# Nanobody swaps against an actinomycete SUKH-3 domain-containing protein

Target: MSEERERRWSAETDRVLRQVGWYPGRSVSTAEWENTLREHGGFEIHEAARRFLAEFGGLESTERGPGQTMARMGFTLDPTVAEWEEEIFDVLSEEAGTNLYPIGEADRRNLYLGIAPNGEVYVGMDSVTQLAETADEALEKLVEGIR

Starting nanobody: EVQLQASGGGLVQAGGSLRLSCAASGRVSSIVAMAWFRQAPGKEREFVTAIKWKKGRTSYTDSVKGRFTISRDNAKNTVYLEMNSLKPEDTAVYYCATYLLGSIPRHPFEERFDYWGQGTQVTVSS

Modelled complex:
Amino acid sequence: MSEERERRWSAETDRVLRQVGWYPGRSVSTAEWENTLREHGGFEIHEAARRFLAEFGGLESTERGPGQTMARMGFTLDPTVAEWEEEIFDVLSEEAGTNLYPIGEADRRNLYLGIAPNGEVYVGMDSVTQLAETADEALEKLVEGIR
Amino acid sequence: EVQLQASGGGLVQAGGSLRLSCAASGRVSSIVAMAWFRQAPGKEREFVTAIKWKKGRTSYTDSVKGRFTISRDNAKNTVYLEMNSLKPEDTAVYYCATYLLGSIPRHPFEERFDYWGQGTQVTVSS
Repeated sequence: MSEERERRWSAETDRVLRQVGWYPGRSVSTAEWENTLREHGGFEIHEAARRFLAEFGGLESTERGPGQTMARMGFTLDPTVAEWEEEIFDVLSEEAGTNLYPIGEADRRNLYLGIAPNGEVYVGMDSVTQLAETADEALEKLVEGIR
Repeated sequence: EVQLQASGGGLVQAGGSLRLSCAASGRVSSIVAMAWFRQAPGKEREFVTAIKWKKGRTSYTDSVKGRFTISRDNAKNTVYLEMNSLKPEDTAVYYCATYLLGSIPRHPFEERFDYWGQGTQVTVSS
């Protein structure tokens, strides 16, 4: 039975996420990512990051084209894209005022994605911008091309 | 631009030790990390160890942990790889590599490195 009114995001976001491998109840191991990021970048995972990566880790979208307010950019939800970039994340976290953990990248590695302990999601490389207050909102913005 | 000169390779019996060095010249003030990679005959080049220049964080591939040690001498812009308890499986050409401030982050990590030395052969006999 379809439960349209219970969706976490728009129908388009749901379509894209399912297309790239997401499903309700998805849970993957984060242990290897945690170990690698600790060893290579000194990153210590917090619960918001662990929950995000358990559900969405490993997903990649290459969809491009017009979005709602900006073009859709591809994204990869793999924290190891930043495992060696502790220097970049030191700057991003300092500017954001919170402890960001890598959760992936967007726009062909032009932007790193980081998540704060309170679940806020940020994007950046040389400077940081808050993308969304929650992971669900962040995914919707990335999928549909929303500032 | 940075130039890297690796040295210290040779032939050693299993269980033996070798010390490799890699001296950097040129734009050395911008170095972020130096690393050792190795390539055995018929295999792809693989990461061995790295050291971050500013904080000194070291990382090692699992097969060398406890046996290999990377260190640096900031005054000489040189890194060393102390290899102990060598095994025939460690036989390879060892390359040092570096990347500088302002280089574009890339994945996989090997592509992060813009400057490479010539390599030095390590052969471990059984």

The site on this SUKH-3 protein is largely acidic. Target loop residues E83, W84 and E85 lead into a helix bearing E86, E87, I88, D90 and V91, with E39–G42, R108–Y112, M125 and D126 also contributing. Numbering runs sequentially along each chain, with no antibody scheme.

All structures and binding outcomes here are computer predictions, and none is measured. Each mutant carries swaps in the nanobody and is compared with the parent sequence, the best design up to that point.

Mutant 1. R57Q with P105N sends predicted binding steeply downward. In the parent, CDR2's R57 lies against target G41 and forms a salt bridge with E86, while CDR3's P105 rests on target E85, Y112 and M125. The mutant cannot be placed reliably. Either the lost charge or the lost proline ring could be responsible.

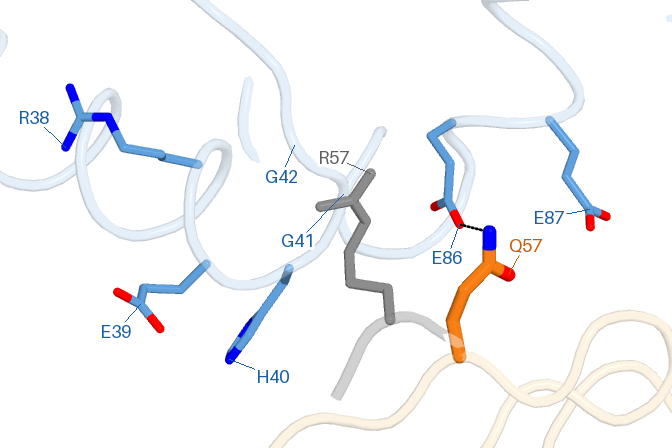
R57Q near target E39, G41 and E86, with the old side chain gray, the new one orange and target residues blue. Here and below, any dashes link polar atoms that lie close in one sampled model; some don't hold up in repeat predictions, and the text doesn't count them.

Mutant 2. Binding-wise, the K52S variant is predicted to be badly impaired. K52, in CDR2, bridges to target E86 and E87 and hydrogen-bonds to the W84 backbone. A short, neutral serine cannot replace those salt bridges, which may explain why no dependable binding mode emerges in this background.

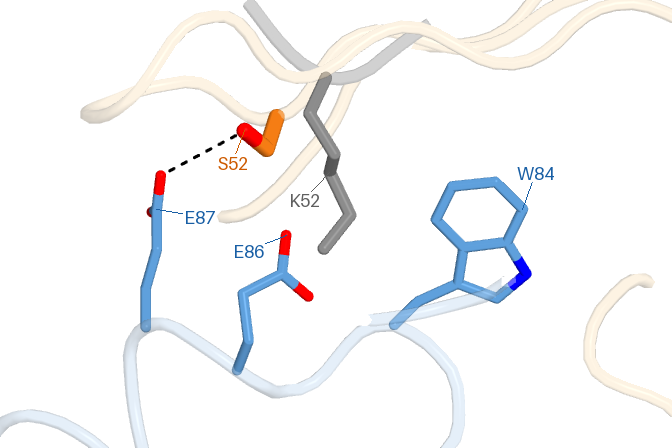
K52S with target W84, E86 and E87.

Mutant 3. The modelled interaction of the K55L, F109R variant loses much strength against the parent sequence. Leucine cannot keep the salt bridge from CDR2's K55 to target D90, and arginine puts a charge where CDR3's F109 meets target W84. The complex is too uncertain to show which matters more.

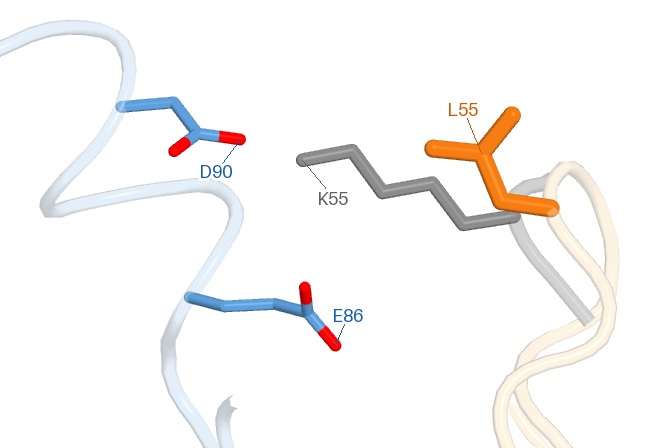
K55L near target E86 and D90, with the mutant overlaid on the parent's pose.

Mutant 4. For K52V with R57H, the direction of predicted binding is sharply downward. Both original CDR2 residues pair with target E86, and K52 also reaches E87. Valine is uncharged and histidine mostly so, which plausibly leaves these acids without partners. No convincing pose is found.

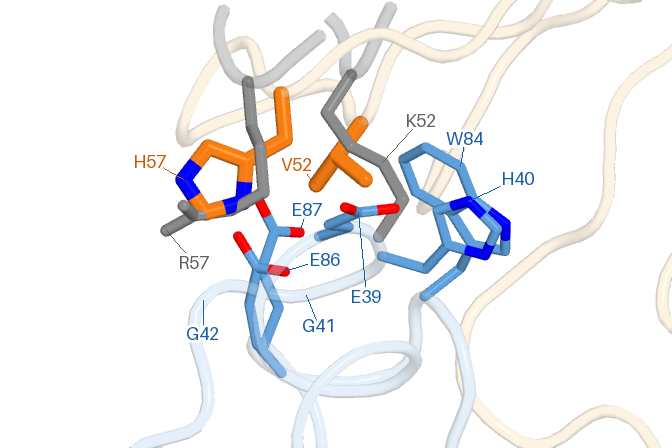
R57H and K52V with target G41, W84, E86 and E87.

Mutant 5. In binding terms, the S59Y, F109I variant is predicted to be essentially unchanged. Position 59, in CDR2, trades a hydrogen bond to the target E39 backbone for contact with H40, and both new side chains still touch target W84. Nanobody R57 shifts its packing from target E86 to H40. Gains and losses may cancel, and the parent sequence stays.

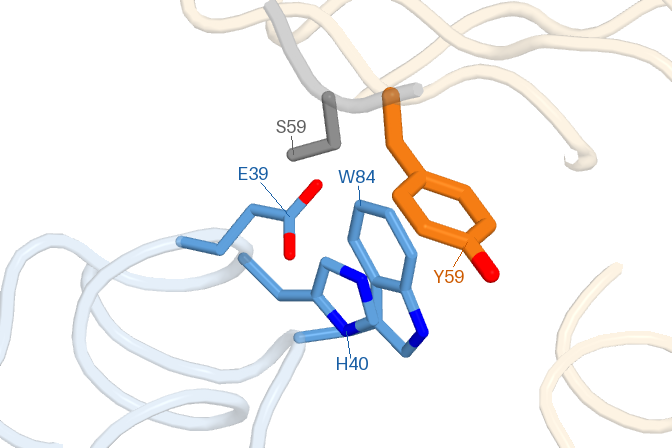
S59Y with target E39, H40 and W84.

Mutant 6. With R57N and R112N, the computed interaction is far weaker than the parent's. R57 forms a salt bridge with target E86, and CDR3's R112 forms one with target E85. Asparagine has neither the reach nor the charge, a likely reason the model finds no trustworthy pose, though the two losses cannot be separated.

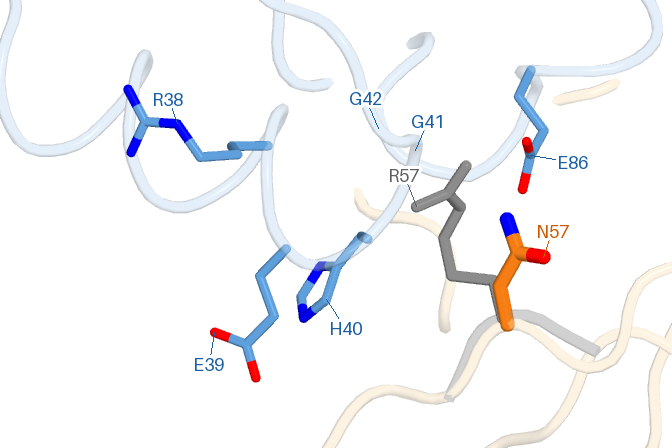
R57N near target G41 and E86, with the mutant superposed on the parent's pose.

Mutant 7. K52S with H107P moves predicted binding upward, and this becomes the parent sequence. The nanobody shifts on the site. S52 lies against target W84 without the lysine's salt bridges, and CDR3's P107 only grazes target R109, which H107 pressed against. Nanobody P105 leaves target Y112 and M125 for R109, I104 gains target M125, and R106 gains target E85, while R57 stops packing against target E86. Since K52S alone fares badly, proline may reshape CDR3 so that the lysine becomes dispensable. H107P is not tested alone.

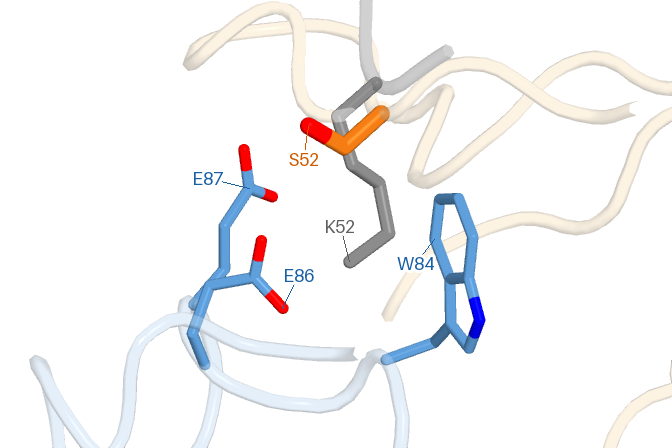
K52S beside target W84, E86 and E87.

Mutant 8. As for binding, the S59D variant is predicted to be about the same. In the shifted pose, S59 hydrogen-bonds to target H40 and touches W84. Aspartate keeps the bond and loses the W84 contact, which suggests that contact counts for little. The swap is not carried forward.

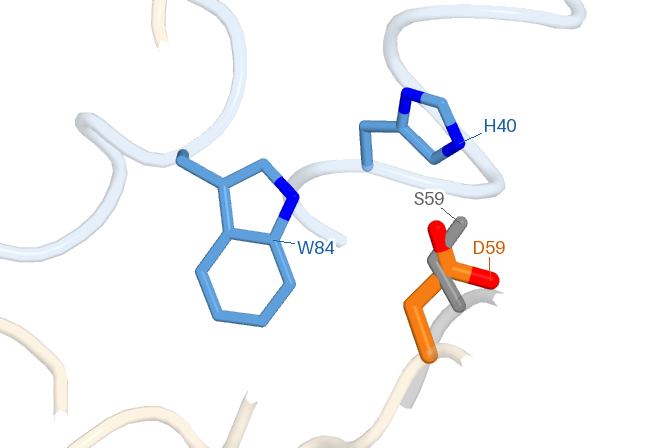
S59D with target H40 and W84.

Mutant 9. The modelled interaction of the R106Y, R112Y variant falls far below the parent's. Both CDR3 arginines form salt bridges with target E85. R106 also lies along target Y112 and M125, and R112 hydrogen-bonds to the backbone of target V81 and E83. Neutral tyrosines probably cannot sustain this network, and the mutant has no reliable placement.

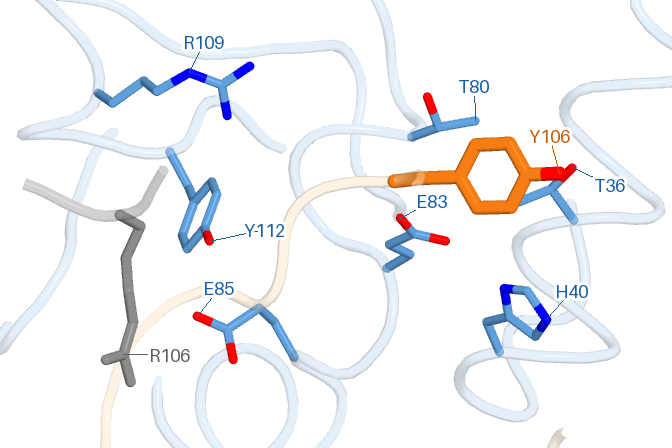
R106Y near target E85, R109 and Y112, with the mutant overlaid on the parent's pose.

Mutant 10. For G102F, predicted binding heads upward. Glycine at this CDR3 position scarcely reaches target D126, whereas phenylalanine settles against I88, V91, M125 and D126. The ring appears to cover a mostly hydrophobic patch that glycine leaves open. F102 joins the parent sequence.

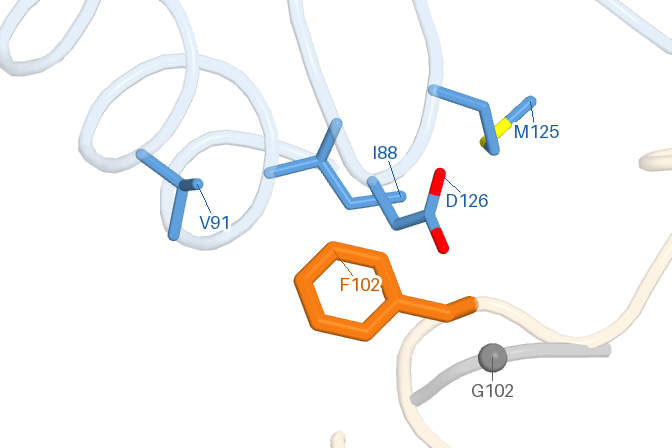
G102F with target I88, V91, M125 and D126.

Mutant 11. Binding-wise, the I104F, P107T variant is predicted to be severely impaired. In CDR3, I104 sits on target N110 and M125, but F104 meets target R109 instead, and T107 remains as peripheral as the proline. Nanobody F102 loses target I88 and V91, and Y99 loses its hydrogen bond to the target W84 backbone. P105 picks up target V81 and Y112, apparently too little to compensate. Added bulk or lost rigidity could be displacing the loop.

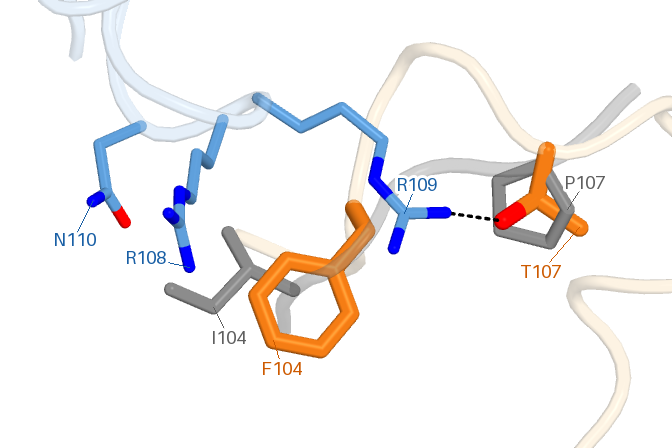
I104F and P107T near target R108, R109 and N110, with the parent overlaid on the mutant's pose.

Mutant 12. The F109I variant's predicted interaction loses a great deal of strength against the parent sequence. Nanobody F109 now lies against target E83 and W84, and isoleucine yields no credible pose. The same swap is tolerated alongside S59Y in mutant 5, so the need for a flat ring seems to depend on the pose or the neighboring residues.

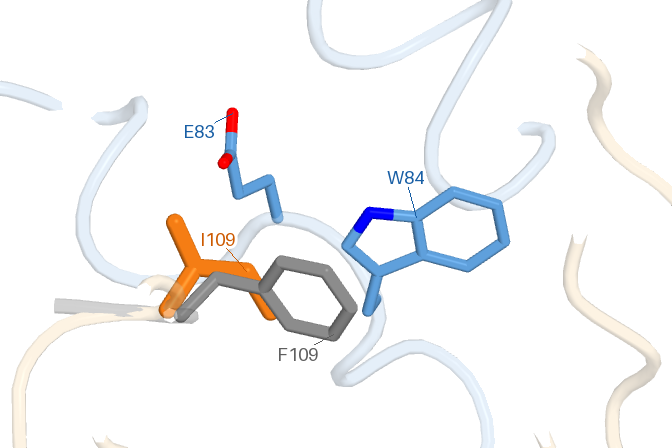
F109I with target E83 and W84.

Mutant 13. K54Y with R106G takes predicted binding steeply downward. CDR2's K54 rests against target E87, and tyrosine removes its complementary charge. Glycine strips away the R106 side chain that engages target E85, Y112 and M125, and may loosen the backbone pairing with target R109. With no dependable pose, neither swap can be singled out.

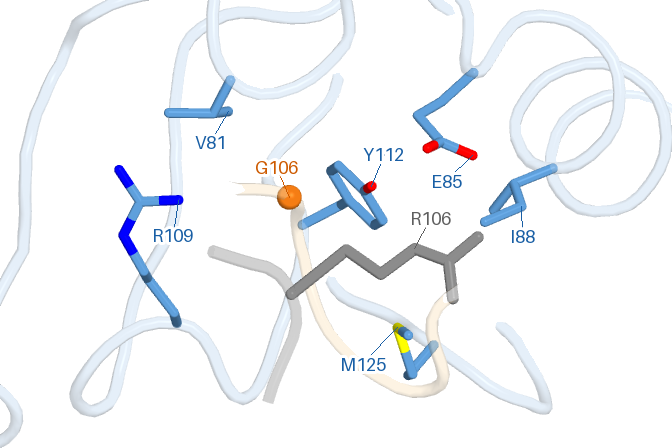
R106G with target E85, R109, Y112 and M125.

Mutant 14. In predicted binding, the A33P, S103T variant is improved, and both swaps enter the parent sequence. Position 33, in CDR1, touches target W84 before and after, while position 103, in CDR3, makes no lasting contact with either side chain. The contacts do not explain the gain, although stiffer loops are one possibility.

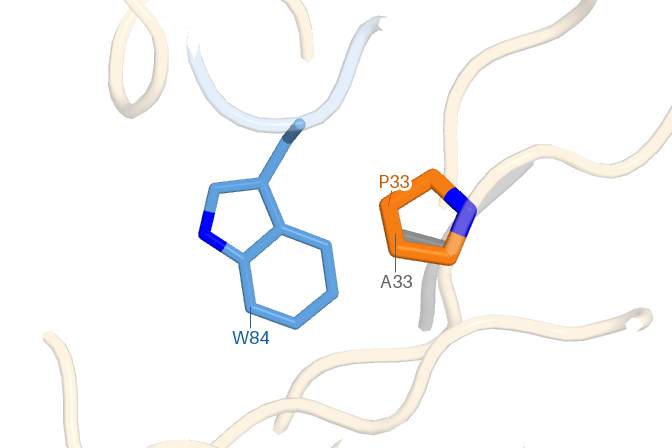
A33P with target W84.

Mutant 15. With S59P and R112H, the computed interaction is much weaker than the parent's, and the pose is unresolved. Histidine is poorly suited to replace R112's salt bridge to target E85 and its bonds to the V81 and E83 backbone. Position 59, against target W84, tolerates other swaps, but proline could distort its backbone, so either change may contribute.

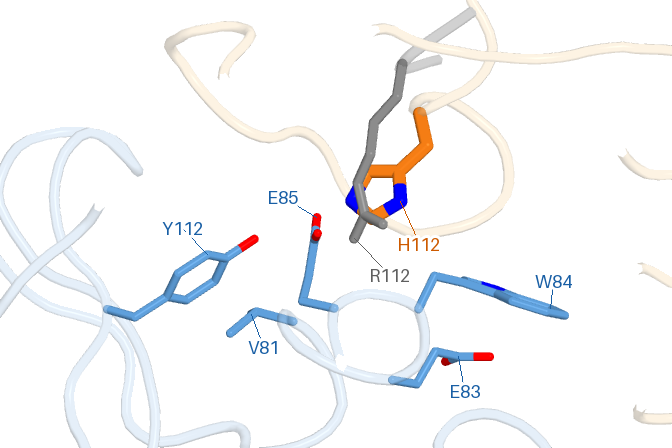
R112H with target V81, E83 and E85.

Mutant 16. For Y99K with F102M, the direction of predicted binding is sharply downward. In CDR3, Y99 hydrogen-bonds to the target W84 backbone and F102 covers target I88, V91 and M125. Two rigid rings give way to flexible chains that may hold these contacts poorly, but the complex is too uncertain to confirm it.

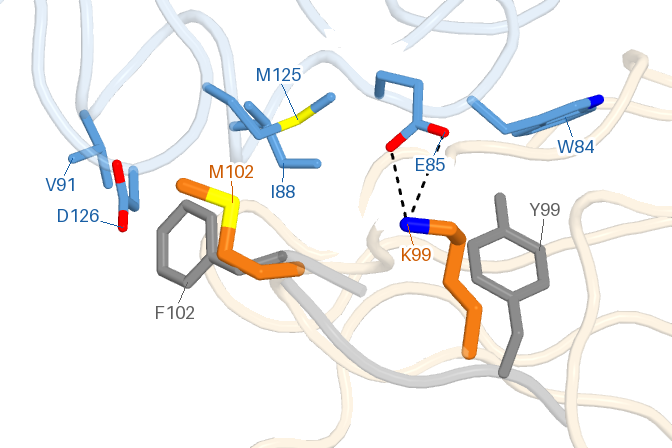
F102M and Y99K with target W84, I88, V91 and M125.

Mutant 17. Binding-wise, the F102K variant is predicted to be heavily impaired. Lysine gives up target I88, V91 and M125 and only brushes D126. Nanobody R112 also ends up near the like charge of target R109. Despite the acid next door, this pocket appears to prefer a hydrophobic ring to a positive charge.

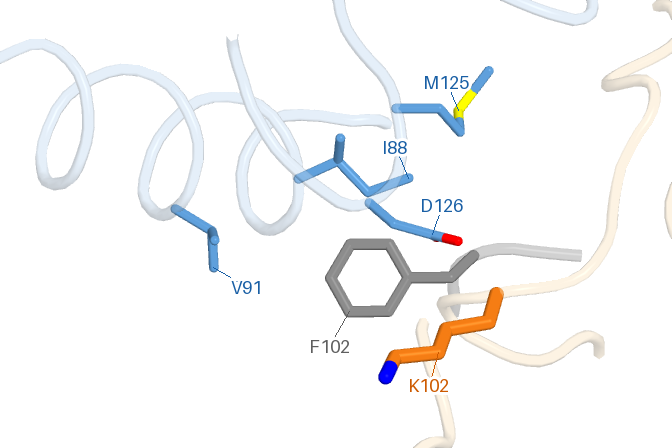
F102K with target I88, V91, M125 and D126.

The best design is mutant 14, which carries A33P, K52S, G102F, S103T and H107P. Its interface is modelled with confidence, and its predicted binding is far better than the starting nanobody's.

Final nanobody: EVQLQASGGGLVQAGGSLRLSCAASGRVSSIVPMAWFRQAPGKEREFVTAISWKKGRTSYTDSVKGRFTISRDNAKNTVYLEMNSLKPEDTAVYYCATYLLFTIPRPPFEERFDYWGQGTQVTVSS

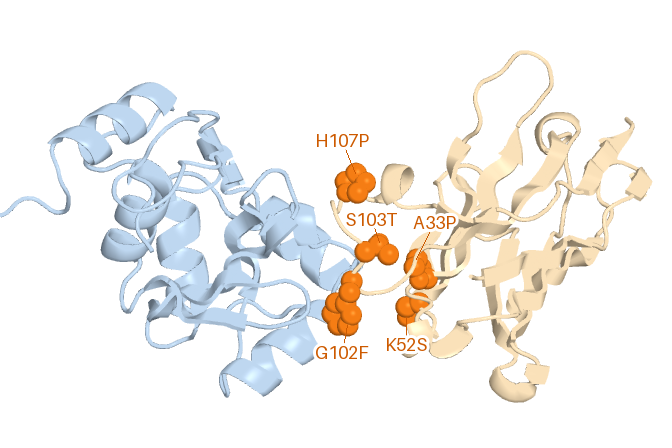
The whole final complex, with the target pale blue, the nanobody pale orange and side chains that differ from the start as orange spheres.

The predictions favor a binder that surrounds target W84, here with P33, A50, S52, R57, S59, F109 and a hydrogen bond from Y99. They also favor a hydrophobic ring at nanobody position 102, over target I88, V91 and M125, which is the one gain traced to a lone swap. Around this core, long basic side chains suit the target's acids: K55 for D90, R57 for E86, and R106 and R112 for E85. Every mutant that replaces one of these four fares much worse, though always with a second swap present.

The changes to avoid, on these predictions, are neutralizing those residues, putting lysine at 102, and exchanging F109 for isoleucine in the final pose. Nanobody I104 and P107 are best kept as a pair, and serine at 52 is favored only together with P107. Position 59 is more forgiving, accepting aspartate or, alongside F109I, tyrosine without a predicted gain.